The target was a DUF3892 domain-containing protein from the TACK group.

Target sequence: MGKWADYLISAVKYDTKNRIIQVRQHQDFGEKIDEGEIIDRDTLTSNLKHGKTYMTVFSSNNNWKPGDYVRIVKMSGSYSIRTDSNKVEHDNLKFVLELE

Starting binder sequence: NPAEALLDDPERRRRILDIIKRRLREVRASESDPNVADDLGRFINNPDLIVAFFLHFLGKNPELLELLRNSDDEATIEEVVDRFVARLYARLAA

Structure prediction before any mutation:
């Protein structure tokens, strides 16, 4: 199966204001997906701004299943990280399991 | 995840999935935001996603997991499912 994105997000942690604190990302090599690492919101934002592609995933029966592409949604003086295009200040990856 | 064995029985899995889908369809039918309604539809049509999220939810709510371990009563399952669907809705609407 081909590569889905540069990175895959399998888990997310939000603060009480629905801002992403951390995600678990995995590098997608196409034939292999690595074991993953935790990164913070600033790293995720920087990677997205530099053109790295991110897709959400979930695990089913020990297999990864693809979700949606992650994007930065720009607003006047702010941004959010979402899988939809809604212009809302809350981050929201929707179909990703939440850490803790 | 302490909840993972709960759905090993195929009949119990089918019953719980049917109850979850029914509740999701009810919530979707009353939803006025078409984006949230579409997201609910995507969830309804993906049983692997439902199971992954439901088991994760139970793992984080051991009291509800214990209720399901001690009862096959439909009203008990429906109450746990209502709590799950409310949590899911809050995420989709955020």
């Amino acid at each position: 199966m081909g590569k889905w994105a540069d990175y895959l997000i399998s888990a997310v942690k939000y603060d009480t204001k629905n801002r992403i604190i951390q995600v678990r990302q995995h590098q997608d090599f196409g034939e292999k997906i690595d074991e993953g690492e935790i990164i913070d919101r600033d790293t995720l934002t920087s990677n997205l701004k530099h053109g790295k592609t991110y897709m959400t995933v979930f695990s089913s029966n020990n297999n990864w299943k693809p979700g949606d592409y992650v994007r930065i949604v720009k607003m006047s003086g702010s941004y959010s990280i979402r899988t939809d295009s809604n212009k809302v200040e809350h981050d929201n990856l929707k179909f990703v399991l939440e850490l803790e | 995840n302490p909840a993972e064995a709960l759905l090993d029985d195929p009949e119990r899995r089918r019953r719980i999935l049917d109850i979850i889908k029914r509740r999701l369809r009810e919530v979707r039918a009353s939803e006025s935001d078409p984006n949230v309604a579409d997201d609910l539809g995507r969830f309804i049509n993906n049983p692997d996603l439902i199971v992954a999220f439901f088991l994760h939810f139970l793992g984080k709510n051991p009291e509800l997991l214990e209720l399901l371990r001690n009862s096959d009563d439909e009203a008990t399952i429906e109450e746990v499912v209502d709590r799950f669907v409310a949590r899911l809705y809050a995420r989709l609407a955020a």

All structures and binding outcomes described here were computed rather than measured.

## Round 1: Positions 35, 47 and 60

Put simply, Asn35Gln, Pro47Asp and Lys60Arg together were predicted to make the binder stick to the target more tightly. In binder helix 3, Asn35 had only grazed target Asn86, whereas the longer Gln35 hydrogen-bonded to both Asn86 and Asp84. In helix 4, Arg60 traded lysine's backbone hydrogen bond to target Glu100 for bonds to the Glu98 and Leu99 backbone, and added a salt bridge with Glu100. Position 47 stayed clear of the target. No single mutation could be credited, and all three were carried forward in the current lead.

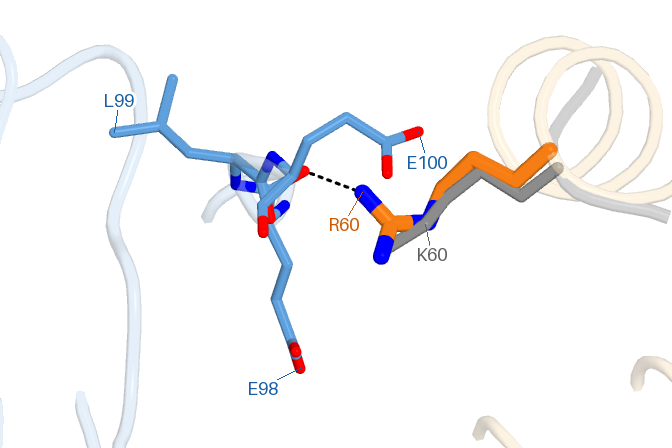
Lys60Arg beside target Glu98, Leu99 and Glu100, with the old side chain gray, the new one orange and target residues blue. Only one of the repeated predictions is pictured each time, with dashes for its possible hydrogen bonds; some don't hold up in repeat predictions, and the text doesn't count them.

## Round 2: Positions 35, 39 and 42

The Gln35Asp, Asp39Glu and Arg42Ala variant's predicted binding fell far short of the current lead's. Glu39 preserved the salt bridge with target Lys94, but Asp35 lost glutamine's hydrogen bonds. Ala42 gave up both a salt bridge with target Asp68 and contact with Phe95. These losses along helix 3 plausibly outweighed what remained.

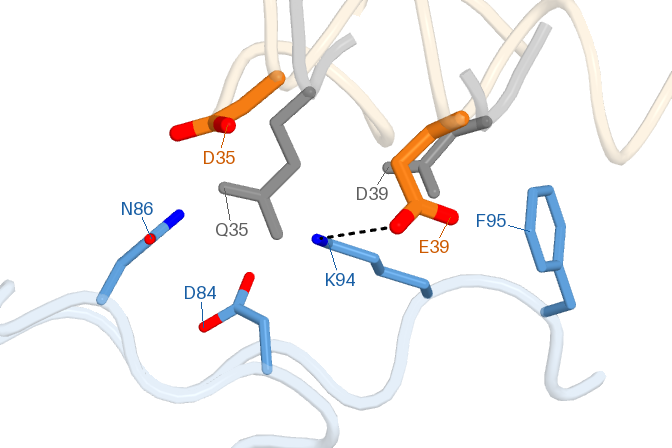
Asp39Glu and Gln35Asp with target Asp84, Asn86, Lys94 and Phe95.

## Round 3: Position 74

The Glu74Asp variant was expected to bind about as well as the current lead. Neither side chain at this helix 6 position engaged the target, and the charge was conserved. Glu74 was retained.

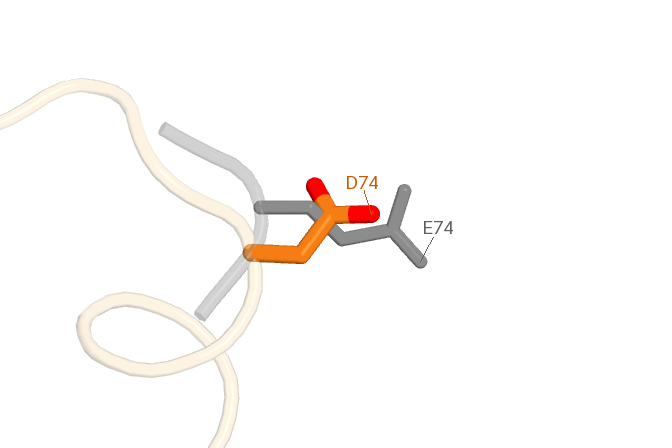
Glu74Asp, with no target residue close enough to draw.

## Round 4: Positions 43, 92 and 94

With Phe43His, Leu92Lys and Ala94Leu, modelled binding appeared greatly diminished. His43 still met target Phe95, but Lys92 abandoned leucine's packing against Lys94 and Phe95, making only a backbone hydrogen bond to Asn92. The binder's terminal Leu94 lost alanine's backbone bonds to target Arg82 and Asn92. Binder Asp39 and Arg42 also left Phe95, suggesting that more polar surroundings suited this ring poorly.

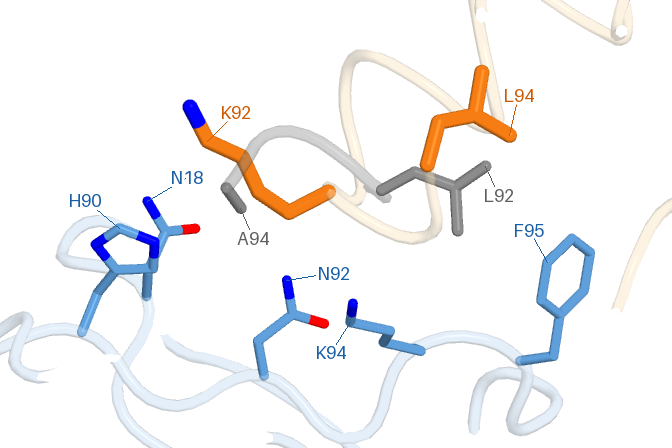
Leu92Lys and Ala94Leu near target Asn92, Lys94 and Phe95.

## Round 5: Position 64

Leu64Phe left the binder's predicted grip on the target essentially as before. This helix 5 site made no lasting target contact with either residue. Binder Gln35 lost its packing against target Asp84 and its bond to Asn86, hinting that those contacts mattered little. The mutation was not kept.

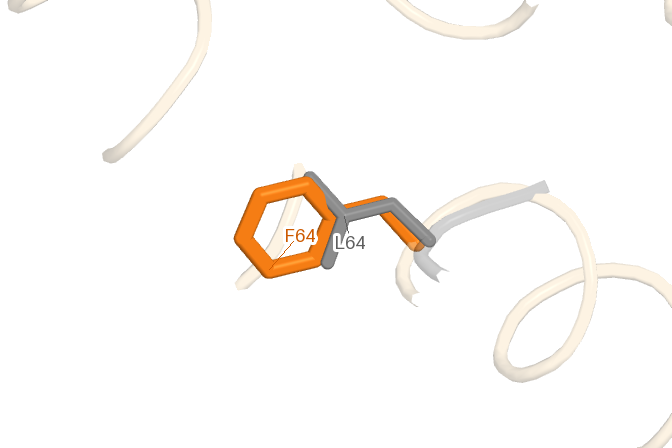
Leu64Phe, with no target residue within drawing range.

## Round 6: Positions 49, 52 and 53

The Leu49Arg, Ala52Pro and Phe53Leu variant badly underperformed the current lead in predicted binding. Arg49 stayed against target Phe58 and Phe95 and added a salt bridge with Asp68. Pro52, like alanine, only skimmed the target, while Leu53 kept Phe95 and Leu97 but lost Val96. Placing a charge between aromatic rings can be costly, and proline, lacking a backbone NH, may have distorted helix 4.

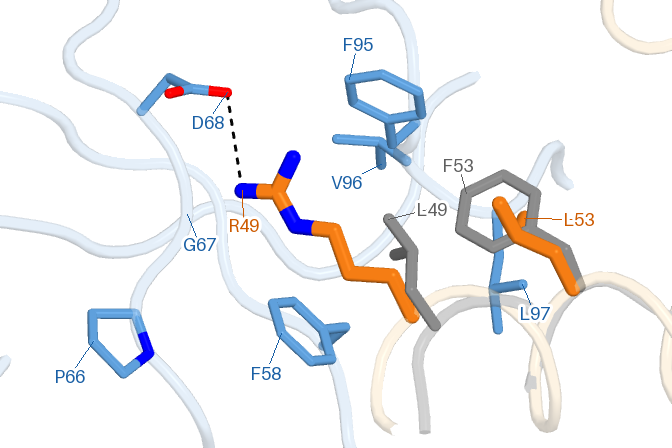
Leu49Arg and Phe53Leu with target Phe58, Asp68, Phe95, Val96 and Leu97.

## Round 7: Positions 35, 48 and 87

The Gln35Asp, Asp48Ala and Arg87Tyr variant was predicted to bind much worse. Asp35 again lost glutamine's hydrogen bonds. In helix 4, Asp48 had rested against target Phe58 and hydrogen-bonded to Ser60, both strand residues that alanine scarcely reached. In helix 6, uncharged Tyr87 could not replace arginine's salt bridge with target Glu98. Any of these losses could have contributed.

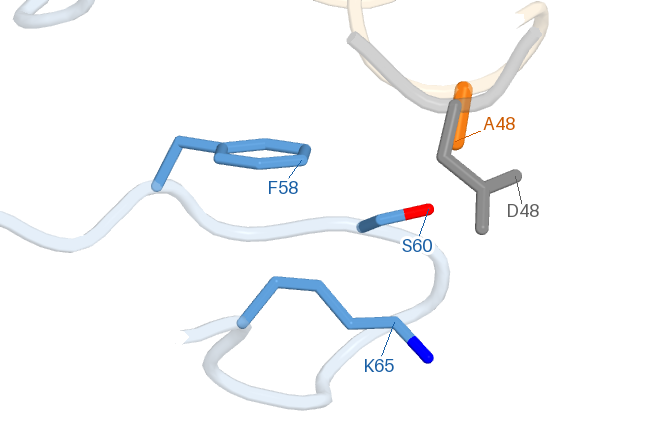
Asp48Ala beside target Phe58, Ser60 and Lys65.

## Round 8: Position 73

In the presence of Asp73Ser, computed binding appeared unaffected. This binder loop residue had no stable contact with the target before or after, which likely explained why its charge was dispensable. The current lead stood.

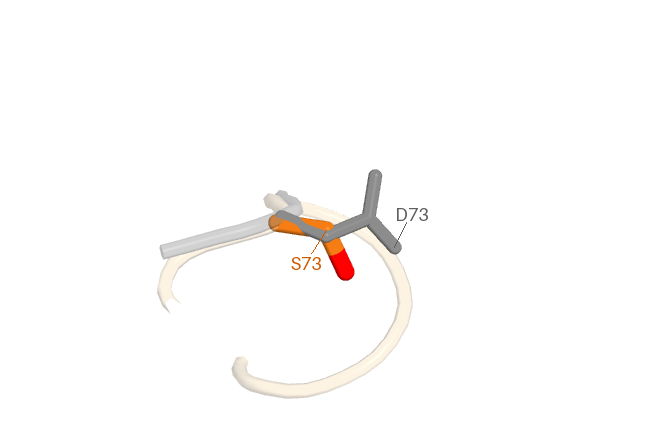
Asp73Ser, with no target residue nearby to show.

## Round 9: Position 43

Put simply, Phe43Leu was expected to leave the binder sticking about as tightly as before. Leucine took over phenylalanine's contact with target Phe95, suggesting that a nonpolar side chain sufficed without an aromatic ring. Binder Asp39 slipped off Phe95 and Gln35 loosened again, at no evident cost. Phe43 stayed in the current lead.

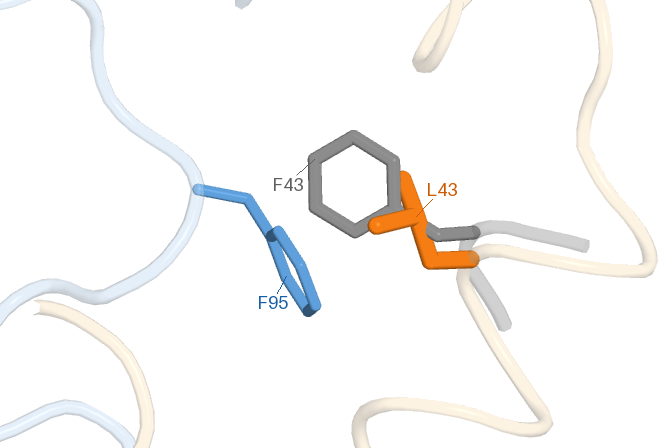
Phe43Leu against target Phe95.

## Round 10: Position 53

The Phe53Tyr variant's modelled binding trailed the current lead's by a wide margin. Tyrosine kept the packing against target Phe95, Val96 and Leu97, and added hydrogen bonds to the backbone of Lys94, Phe95 and Val96. Only binder Gln35's bond to target Asn86 disappeared, so the contacts did not explain the drop. The extra hydroxyl may have crowded the site or cost more to strip of water than its bonds repaid.

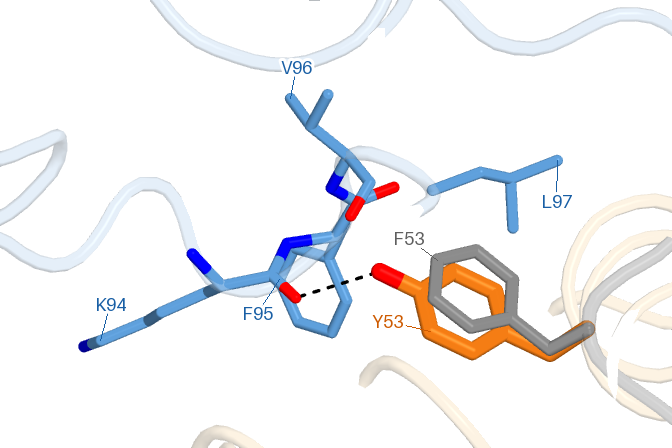
Phe53Tyr with target Lys94, Phe95, Val96 and Leu97.

## Round 11: Positions 35, 39 and 91

The Gln35Ser, Asp39Ile and Arg91Asp variant was computed to bind far worse. It could not be placed reliably on the target, so its contacts were unknown. In the current lead, Arg91 of helix 6 lay against target Tyr14 and Lys94, hydrogen-bonded to Asn18 and Asn92, and paired with Glu98. A short, negative aspartate would suit that setting poorly, and Ile39 could not form a salt bridge with target Lys94.

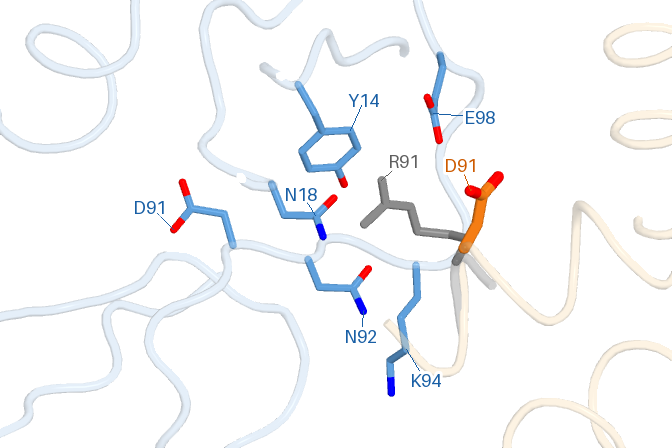
Arg91Asp, with the variant laid onto the earlier design's pose, near target Tyr14, Asn18, Asn92, Lys94 and Glu98.

## Round 12: Position 53

With Phe53Leu alone, predicted binding appeared enhanced, and this variant became the current lead. Leucine kept contact with target Phe95 but let go of Val96 and Leu97, while binder Leu88 now reached Phe95 too. The smaller side chain may have let helices 4 and 6 close more comfortably around that ring. The gain came even though binder Arg42 neared the like-charged target Lys94, Asp39 left Phe95 and Gln35 loosened. In hindsight, the drop in round 6 probably involved Leu49Arg, Ala52Pro or both.

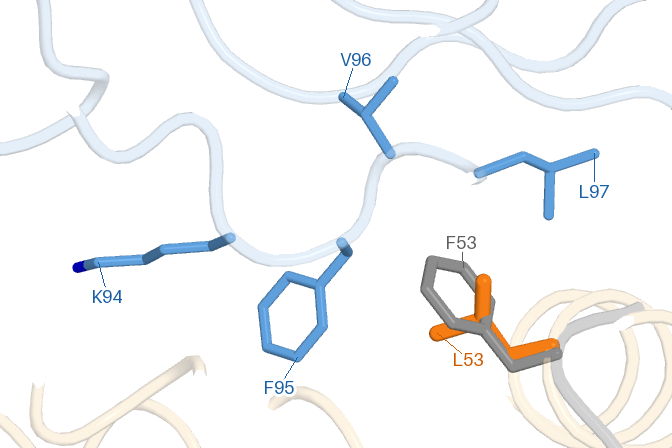
Phe53Leu with target Lys94, Phe95, Val96 and Leu97.

## Round 13: Positions 39, 56 and 88

Asp39Glu, His56Phe and Leu88Ala were together predicted to make the binder stick much less tightly. Glu39 kept the salt bridge with target Lys94 but approached the negative Asp84. In helix 4, Phe56 still covered target Leu97 but could not reproduce histidine's hydrogen bond to the Glu98 backbone. Ala88 was too short to maintain leucine's packing against target Phe95. Each change offered a possible reason for the decline.

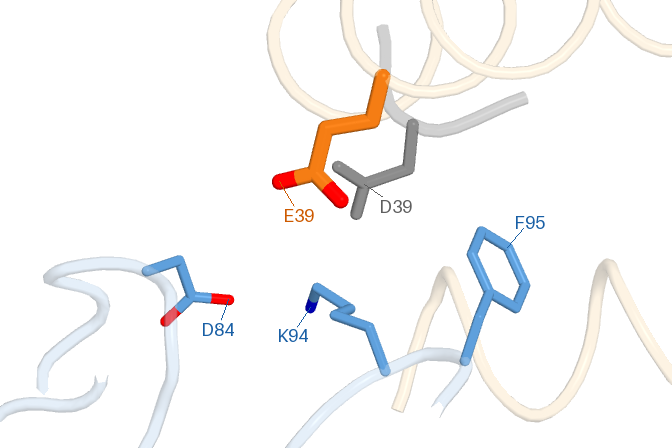
Asp39Glu near target Asp84, Lys94 and Phe95.

## Round 14: Position 60

The Arg60Thr variant's computed binding paralleled that of the current lead. Threonine lost the salt bridge with target Glu100 and the bond to the Glu98 backbone, while binder Leu53 picked up contact with Leu97. Arginine's contacts at the target's C-terminal tip were therefore probably dispensable, perhaps because water competes well for such polar groups. Arg60 nevertheless remained.

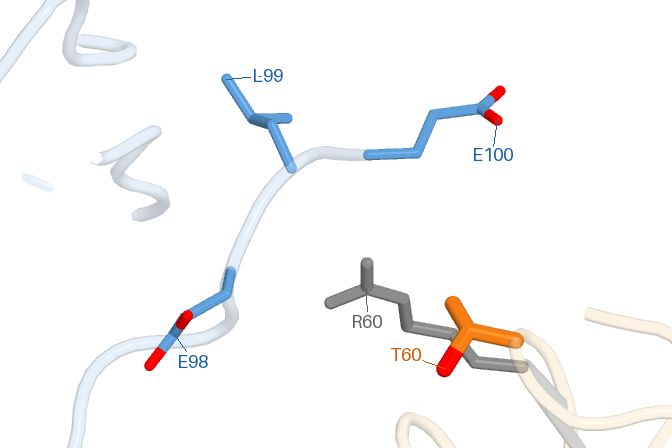
Arg60Thr beside target Glu98, Leu99 and Glu100.

## Round 15: Positions 43, 56 and 87

The Phe43Tyr, His56Ile and Arg87Asn variant was expected to bind far more weakly. Tyr43 added a hydrogen bond to the target Phe95 backbone, and Ile56 stayed against Leu97. However, target Glu98 lost both its backbone bond from His56 and its salt bridge from Arg87. Binder Asp39 also drew near the like-charged target Asp68, and Asp48 left Phe58. The weakened hold on Glu98 was one plausible cause.

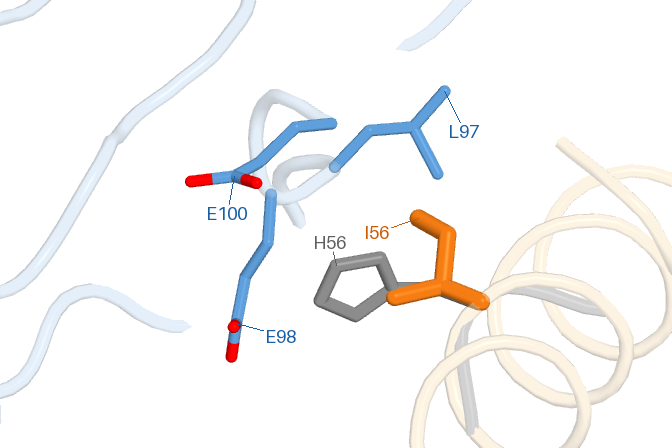
His56Ile, with the old binder laid onto the new pose, beside target Leu97, Glu98 and Glu100.

## Round 16: Positions 42, 49 and 60

In the presence of Arg42Tyr, Leu49Ile and Arg60Ala, modelled binding appeared sharply reduced. No trustworthy binding arrangement emerged. Tyrosine could not supply Arg42's salt bridge with target Asp68, and isoleucine, branching closer to the backbone, may have fitted between target Phe58 and Phe95 less well than leucine. Since position 60 had tolerated threonine, these two mutations were the likelier causes.

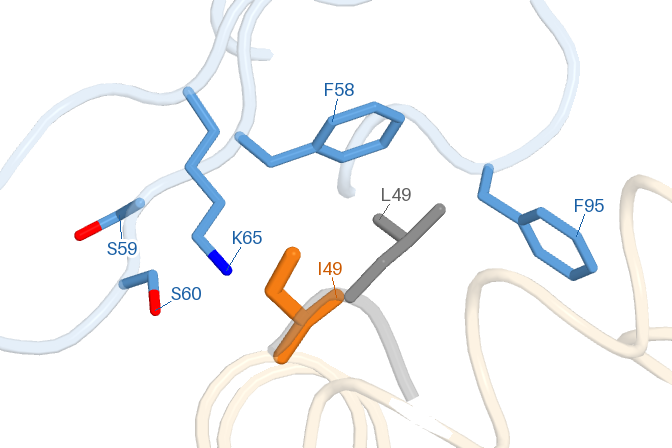
Leu49Ile near target Phe58, Ser60 and Phe95.

## Round 17: Positions 35, 53 and 56

Put simply, Gln35Leu, Leu53Trp and His56Gly greatly loosened the binder's predicted hold. Position 35 stayed marginal. Trp53 lay against target Phe95 and Leu97 and hydrogen-bonded to the Phe95 backbone, but displaced binder Leu88 from that ring or accompanied its withdrawal. Gly56 lost histidine's contacts with target Leu97 and Glu98. Crowding at position 53 would fit the earlier results, although glycine could also have destabilized helix 4.

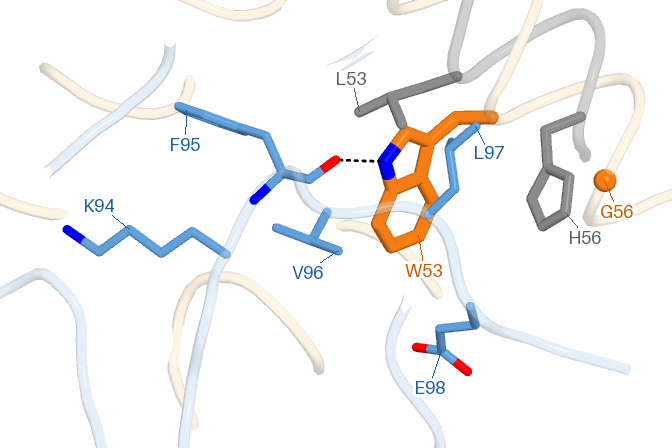
Leu53Trp and His56Gly with target Phe95, Val96, Leu97 and Glu98.

## Round 18: Positions 49, 91 and 92

The Leu49Val, Arg91Thr and Leu92Ile variant fell well behind the current lead in predicted binding. Its position on the target was too uncertain to assign contacts. Threonine lacked the reach and charge with which Arg91 had spanned target Tyr14, Asn18 and Glu98. Both replaced leucines had touched target Phe95, and all the incoming residues were beta-branched, a shape that helices favor less.

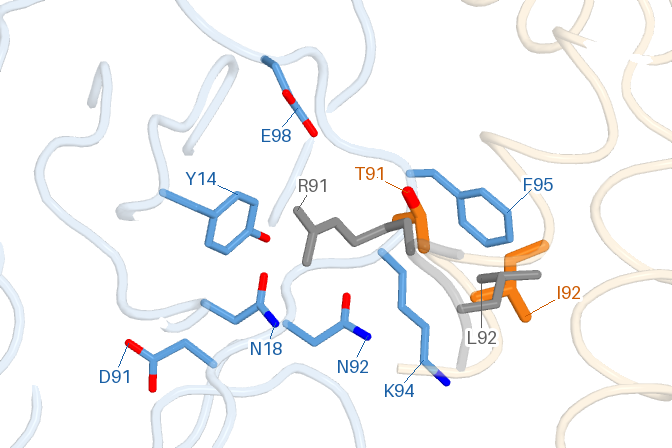
Arg91Thr and Leu92Ile near target Tyr14, Asn18, Asn92, Lys94, Phe95 and Glu98.

## Round 19: Position 48

The Asp48Thr variant was predicted to bind much worse. Threonine still met target Phe58 but lost Ser60, and binder Leu53's added contact with target Leu97 did not compensate. Aspartate's shape and charge apparently suited this strand surface, consistent with the Asp48Ala-containing variant in round 7, although so small a contact change did not fully explain the drop.

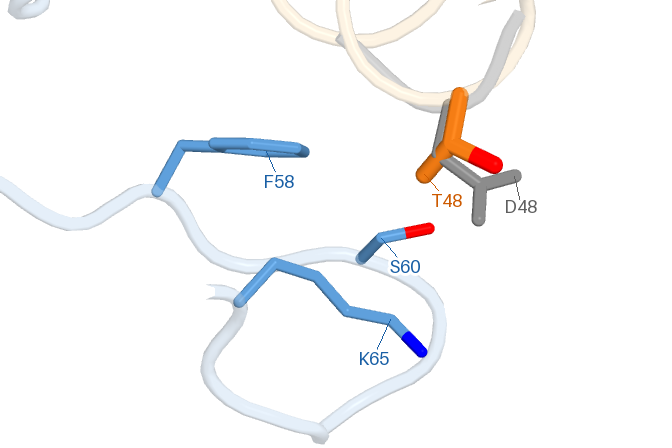
Asp48Thr beside target Phe58, Ser60 and Lys65.

## What the predictions favored

The best design was the lead from round 12, carrying Asn35Gln, Pro47Asp, Phe53Leu and Lys60Arg. It was predicted to bind far better than the starting binder, with a confidently modelled interface.

Final binder sequence: NPAEALLDDPERRRRILDIIKRRLREVRASESDPQVADDLGRFINNDDLIVALFLHFLGRNPELLELLRNSDDEATIEEVVDRFVARLYARLAA

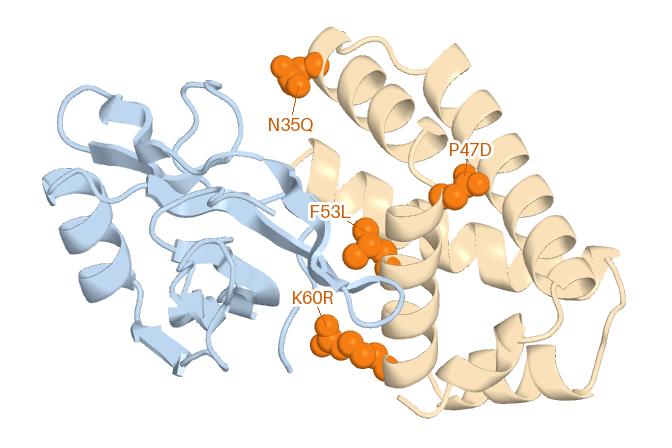
The whole final complex, with the target pale blue, the binder pale orange and side chains that differ from the start as orange spheres.

The predictions favored a nonpolar cradle for target Phe95, built from binder Phe43, Leu49, Leu53, Leu88 and Leu92. Leucine served equally at position 43, and at position 53 it surpassed phenylalanine, while tyrosine fared much worse.

Around that cradle, the clearest polar preference was for binder Asp48 against target Phe58 and Ser60. The predictions also favored keeping binder Asp39 opposite target Lys94, Arg42 opposite Asp68, His56 at Leu97 and the Glu98 backbone, and Arg87 and Arg91 paired with Glu98, though these were only ever changed alongside other residues. Binder positions 60, 64, 73 and 74 tolerated the single substitutions tried.

The changes to avoid, judging by these predictions, were bulky or polar additions around target Phe95, removal of the charged partners flanking it, and proline or glycine in binder helix 4. Extra hydrogen bonds did not guarantee better predicted binding, and a comfortable fit around Phe95 seemed to matter more.